A binder for this site has to cover exposed hydrophobic side chains while accommodating the charged ones scattered among them, across a surface of strands, loops and helices. The target is a bifunctional nuclease family protein from Brevibacterium, possibly a single domain of it.

Target sequence: MSDIQLEVVGVRVEMPANQPILLLKAAHAPRFLPIWIGTAEAQAVSIVLRGLEPPRPLSHNLMLEIFRAYDDAPERVVITAQEQHVFHAAIHTSMGKVLDARPSDAVPLALLAQCPVYTTGDLLDSAGIDAPQPDEEEVAQFRDFLDHVSPEDFENGDG

The starting design is a 90-residue minibinder that meets the target with its first, second and fourth helices.

Starting sequence: DEDEEEIQELIVLALIYLKRHGIVDEDNREQAEYYASFIIRYLKKLGLDSEQIIRIVAEVFSEAKKSGVPYGDFRKILALAAKIVRRLRQ

Nothing here is measured: the structures are computed, and each outcome reflects how a structure prediction model rates that variant's interface. Every design is made from the best so far, the incumbent, and compared with it. Changes are always to the binder.

## Design 1: positions 33 and 42

Q: In helix 2, Glu33 hydrogen-bonds to the backbone of target Asp130, close to its like charge, and Tyr42 lies against target Phe142 and Leu146. What if both become Gln?

A: Predicted binding is about the same, and the incumbent stays. Gln33 keeps the hydrogen bond without the charge, while Gln42 keeps Phe142 but loses Leu146. A gain and a loss may cancel.

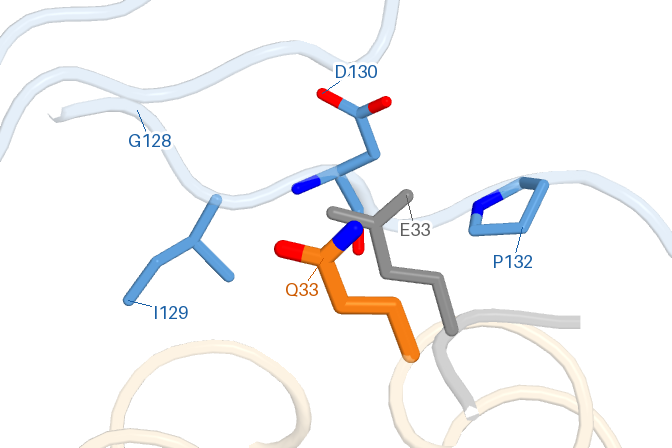
Glu33 to Gln near target Ile129, Asp130 and Pro132, with the old side chain gray, the new one orange and target residues blue. Here and below, any dashes link polar atoms that lie close in one sampled model; the description keeps to bonds found in a majority of the models.

## Design 2: positions 12 and 38

Q: Val12 in helix 1 touches target Phe32 and Ile129; Phe38 in helix 2 covers target Pro134, Glu138 and Phe142. How do Val12 to Ile and Phe38 to Leu fare?

A: The pair is predicted to diminish binding and is dropped. The model cannot place this binder reliably, so there are no new contacts to explain the loss.

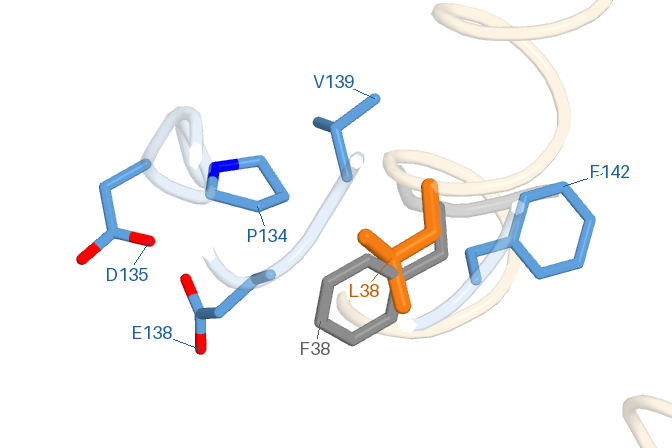
Phe38 to Leu, with target Pro134, Glu138, Val139 and Phe142.

## Design 3: positions 8 and 38

Q: Gln8 in helix 1 rests on target Phe32 and Ala131. What if Gln8 to Glu accompanies Phe38 to Leu instead?

A: This design ties the incumbent in silico and is not kept. Glu8 adds a hydrogen bond to target Gln133, and Leu38 meets Pro134, Val139 and Phe142. Since Leu38 is tolerated here, suspicion for the previous loss falls on Ile12, though Glu8 could be compensating.

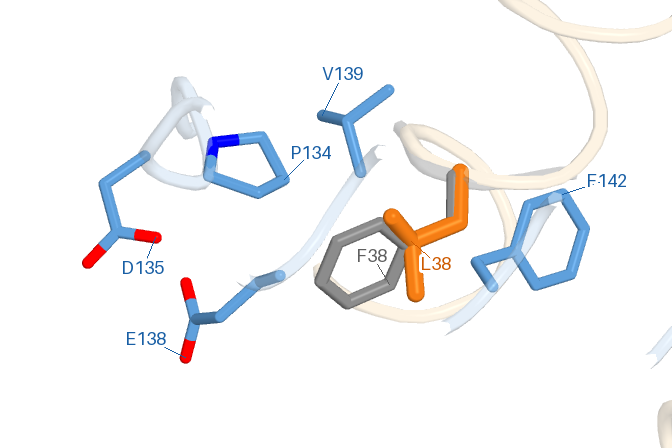
Phe38 to Leu beside target Pro134, Val139 and Phe142.

## Design 4: positions 20 and 41

Q: Arg20 in helix 1 forms a salt bridge with target Glu14 and contacts Trp36 and Gln19; Arg41 in helix 2 touches target Pro134. What follows from Arg20 to Pro and Arg41 to Tyr?

A: The design is less likely to bind, by the model, and is discarded. No dependable arrangement emerges. Proline lacks a backbone NH and may disturb helix 1, but Tyr41 could also contribute.

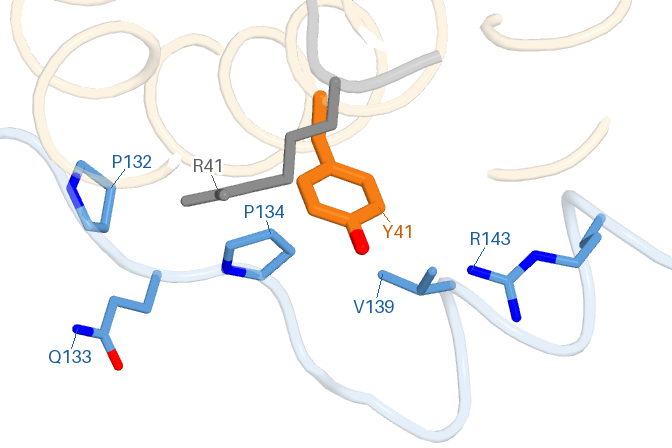
Arg41 to Tyr, with target Pro132, Gln133, Pro134 and Val139.

## Design 5: position 78

Q: Leu78 in helix 4 sits against target Phe142 and Phe145. What does Leu78 to Met do?

A: Expected binding is essentially unchanged, so Leu stays. Met reaches the same rings, as might be expected of a similarly sized nonpolar side chain.

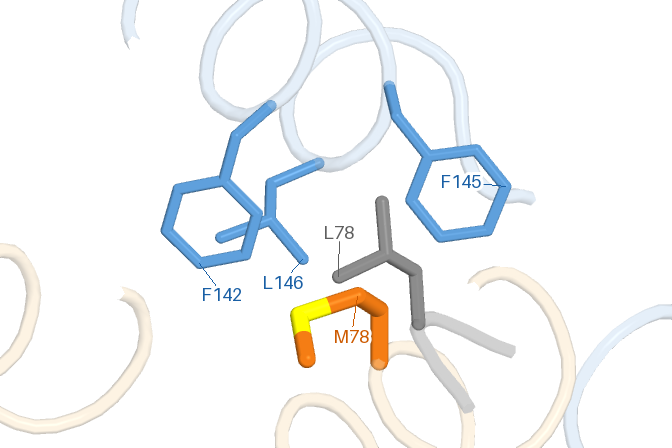
Leu78 to Met, with target Phe142, Phe145 and Leu146.

## Design 6: positions 19 and 86

Q: Lys19 in helix 1 grazes target Ser126 and Ala127, and Arg86 in helix 4 touches target Pro151. What about Lys19 to Glu with Arg86 to Asp?

A: This is expected to be a weaker binder and is set aside. Neither new residue holds a lasting target contact. Reversing both charges may be unfavorable near an acidic target, though their shares are unknown.

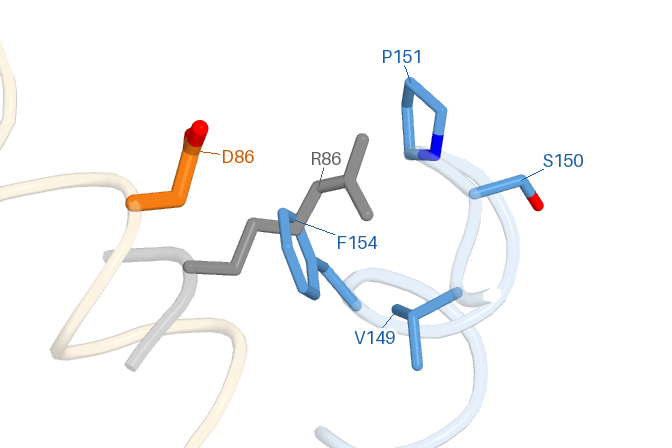
Arg86 to Asp near target Val149, Pro151 and Phe154.

## Design 7: positions 13 and 20

Q: Leu13 in helix 1 leans on target Arg12, and Arg20 pairs with target Glu14. How do Leu13 to Met and Arg20 to Phe compare?

A: The model finds binding about equally likely, and the incumbent stands. Met13 still meets Arg12, while Phe20 trades the salt bridge for contact with target Ala17. That bridge appears dispensable, at least alongside Met13.

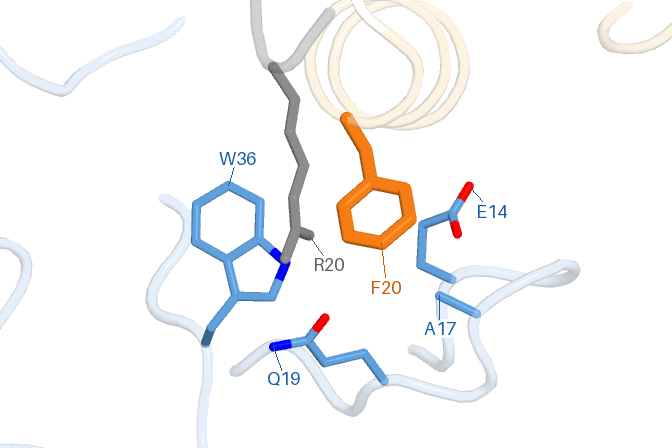
Arg20 to Phe, with target Glu14, Ala17, Gln19 and Trp36.

## Design 8: positions 9 and 34

Q: Glu9 in helix 1 touches target Val9 and forms a salt bridge with target Arg12; Tyr34 in helix 2 hydrogen-bonds to target Glu138. What comes of Glu9 to Val and Tyr34 to Met?

A: Together they are predicted to boost binding, and this design becomes the incumbent. Binder Val9 settles against target Leu23 and Phe32, Met34 brushes Pro132, and binder Ser37 gains a hydrogen bond to the Pro132 backbone. Covering hydrophobic strand residues may outweigh the lost polar pairs, but neither change is tested alone.

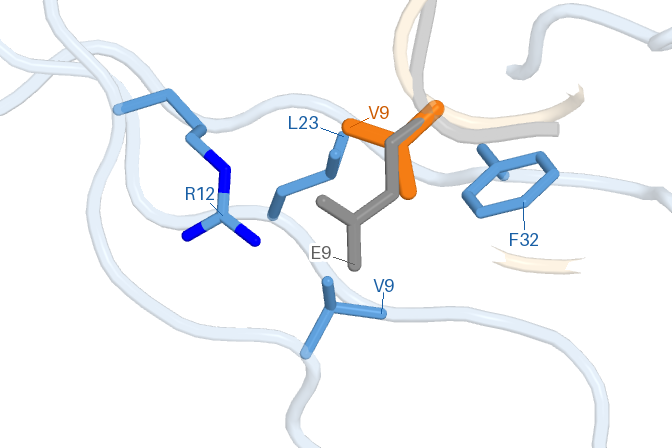
Glu9 to Val among target Val9, Arg12, Leu23 and Phe32.

## Design 9: position 86

Q: Arg86 now only skims target Ser150 and Pro151. Does Arg86 to Glu matter?

A: Predicted binding holds level, and Arg is retained. Glu86 has no persistent target partner. Tolerance of an acid here hints that Glu19 hurt design 6, although Asp also suits helices less well than Glu.

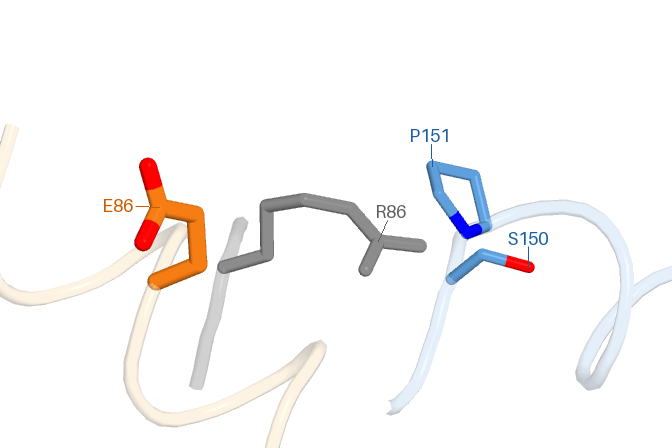
Arg86 to Glu beside target Ser150 and Pro151.

## Design 10: position 78

Q: Leu78 still faces target Phe142 and Phe145. What happens with Leu78 to Ala?

A: The design outperforms the incumbent in silico and replaces it. Ala78 touches both rings and also Leu146, while binder Arg41 reaches target Val139 and a few other helix 2 contacts lapse. A small side chain may let the helices sit closer than either Leu or Met allows.

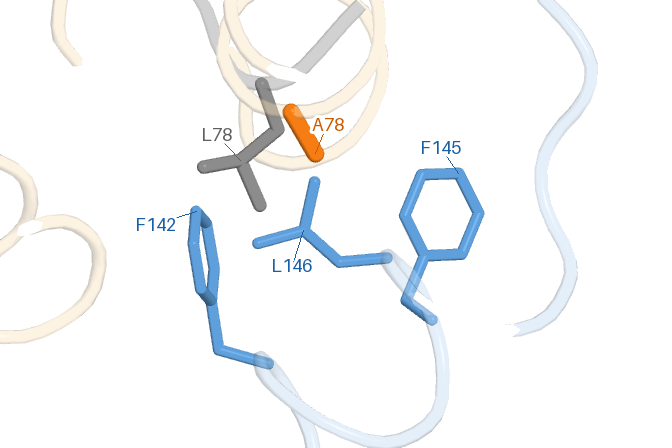
Leu78 to Ala facing target Phe142, Phe145 and Leu146.

## Design 11: position 75

Q: Arg75 in helix 4 lies along target Phe145. What is the effect of Arg75 to Lys?

A: Neither stronger nor weaker binding is expected, so Arg remains. Lys keeps the contact, probably because either long, positive side chain can lie against the ring.

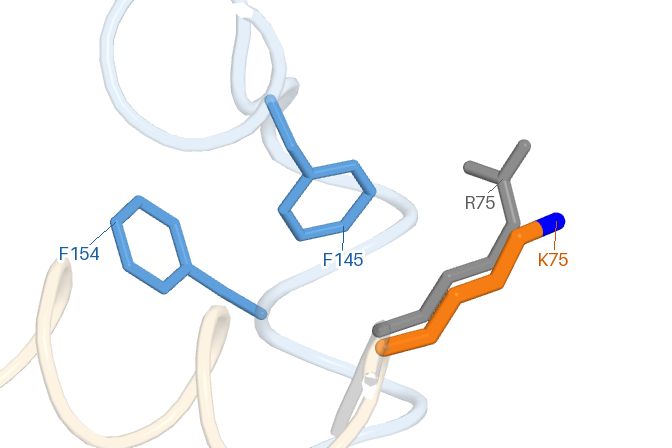
Arg75 to Lys, with target Phe145 and Phe154.

## Design 12: position 17

Q: Tyr17 in helix 1 contacts target loop residues Met15 and Pro16. How does Tyr17 to Val fare?

A: It performs about equally in silico and is not adopted. Val17 makes only glancing contact with Met15, suggesting that the tyrosine ring contributes little.

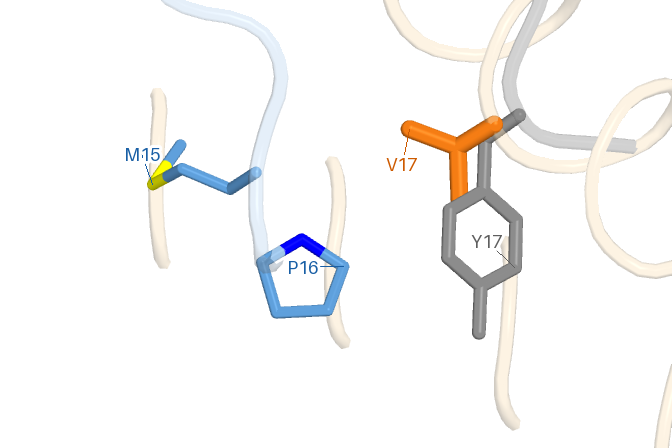
Tyr17 to Val near target Met15 and Pro16.

## Design 13: position 86

Q: Arg86 is in faint contact with target Pro151. What about Arg86 to Tyr?

A: By the model, the likelihood of binding hardly moves, and the incumbent stays. Tyr86 reaches target Phe154 as binder Ala79 loses it, so one contact may simply replace another.

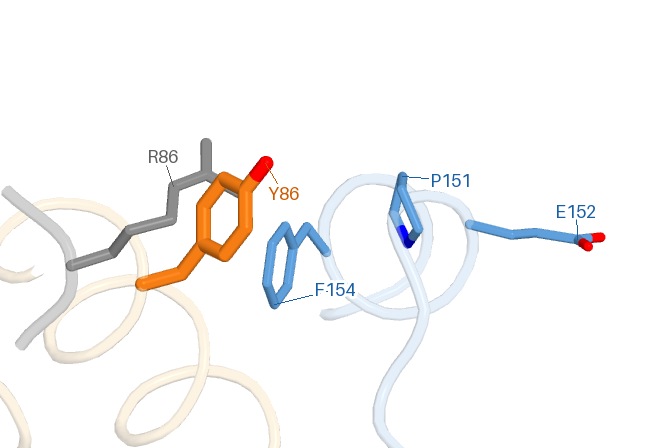
Arg86 to Tyr, with target Pro151, Glu152 and Phe154.

## Design 14: position 83

Q: Lys83 in helix 4 has no consistent target partner in the incumbent. What does Lys83 to Arg do?

A: Predicted binding is much the same, and Lys is kept. Arg83 touches target Phe154 and forms a salt bridge with Asp158, but an exposed pair at the target's chain end may be worth little.

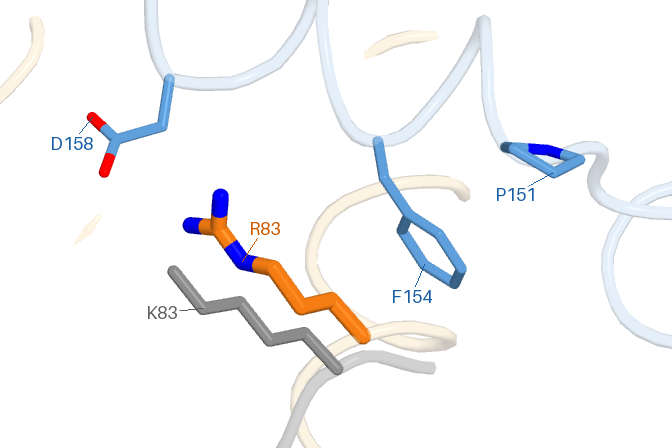
Lys83 to Arg near target Phe154 and Asp158.

## Design 15: positions 13 and 17

Q: Leu13 rests on target Arg12, and Tyr17 on target Met15 and Pro16. What results from Leu13 to Met with Tyr17 to Arg?

A: This is expected to be a stronger binder and takes over as incumbent. Met13 spans target Arg12, Glu14 and Ile21. Arg17 forms a salt bridge with Glu14 and hydrogen-bonds to the Met15 backbone. Met13 brought no gain alongside Phe20, which points toward Arg17, but the two may work together.

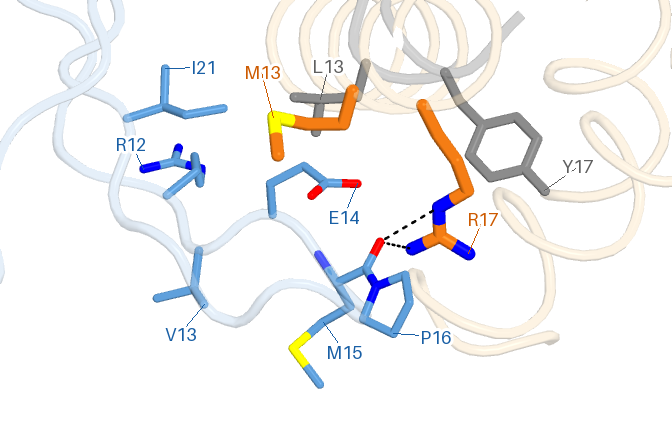
Leu13 to Met and Tyr17 to Arg, with target Arg12, Glu14, Met15 and Ile21.

## Design 16: position 15

Q: Leu15 in helix 1 meets target Ile129. What does Leu15 to Ile bring?

A: The change is predicted to boost binding and is carried forward. Ile15 keeps the same partner and binder Glu33 now touches Ile129 too, while helix 4 sheds some contact. Branching nearer the backbone may fit this loop better, though the contacts do not clearly explain the gain.

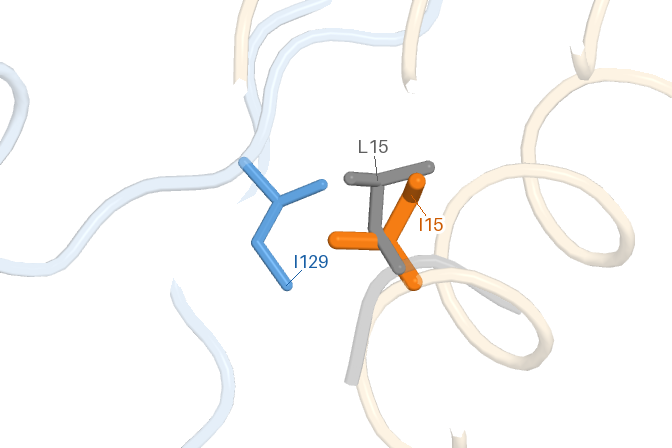
Leu15 to Ile against target Ile129.

## Design 17: positions 11 and 45

Q: Ile11 in helix 1 touches target Ala131, and Lys45 in helix 2 sits near the like charge of target Arg143. How do Ile11 to Arg and Lys45 to Ala fare?

A: The design underperforms in silico by a wide margin and is rejected. Arg11 keeps Ala131 and hydrogen-bonds to the Pro132 backbone, Ala45 is out of regular contact, and binder Glu33 loses its hold on Ile129 and Asp130. A bulky charge at 11 may dislodge this loop, though Ala45 cannot be cleared.

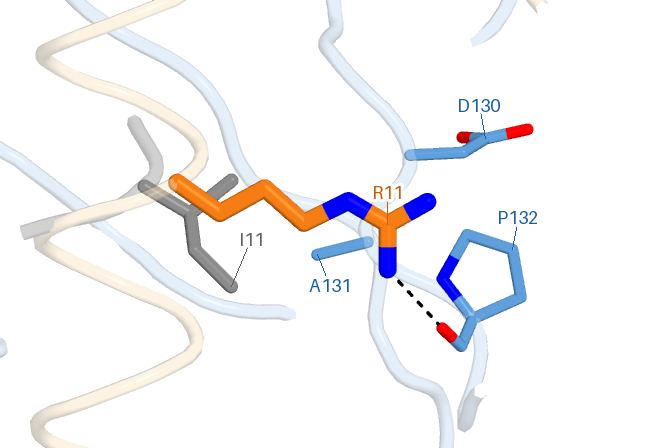
Ile11 to Arg beside target Asp130, Ala131 and Pro132.

## Design 18: position 30

Q: Glu30 in helix 2 makes no regular contact with the target. What follows from Glu30 to Lys?

A: No real shift in binding is predicted, and the incumbent stays. Lys30 forms a salt bridge with target Asp130, perhaps too exposed to water to add much.

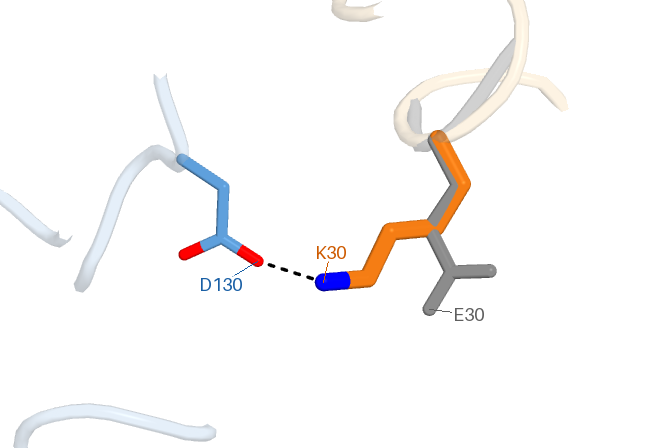
Glu30 to Lys near target Asp130.

## What this target wants

The best design overall is design 16, which carries Glu9 to Val, Leu13 to Met, Leu15 to Ile, Tyr17 to Arg, Tyr34 to Met and Leu78 to Ala. It far outperforms the start in silico, with a confidently predicted interface.

Final sequence: DEDEEEIQVLIVMAIIRLKRHGIVDEDNREQAEMYASFIIRYLKKLGLDSEQIIRIVAEVFSEAKKSGVPYGDFRKIAALAAKIVRRLRQ

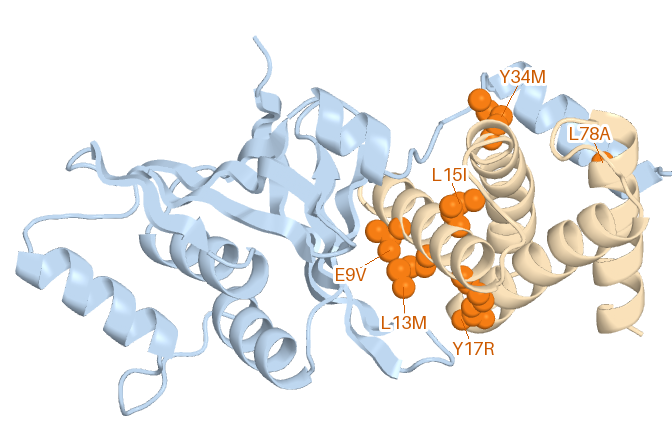
The final complex, with the target pale blue, the binder pale orange and side chains that differ from the start as orange spheres.

The predictions favor a hydrophobic face on helix 1. Binder Val9, Ile11, Val12, Met13, Ile15 and Ile16 cover the target's strands and the loop around Ile129, with Ile preferred to Leu at 15. At the edge of this face, Arg17 complements target Glu14. Support for Val9, Met13, Arg17 and Met34 comes only from paired changes.

In helix 2, Glu33, Ser37 and Arg41 hydrogen-bond to the target's loop backbone, while nonpolar Phe38 and Ile39 meet target Phe142. Helix 4 approaches Phe142 and Phe145 with Phe74 and position 78, where the predictions favor Ala over a longer side chain. Peripheral positions 30, 75, 83 and 86 offer no predicted gain from the changes tried, even with new salt bridges.

The predictions argue against Arg at 11 above all, and against Ile at 12, Glu at 19 and Pro at 20. Each is a suspect from a paired change, so these cautions remain inferences.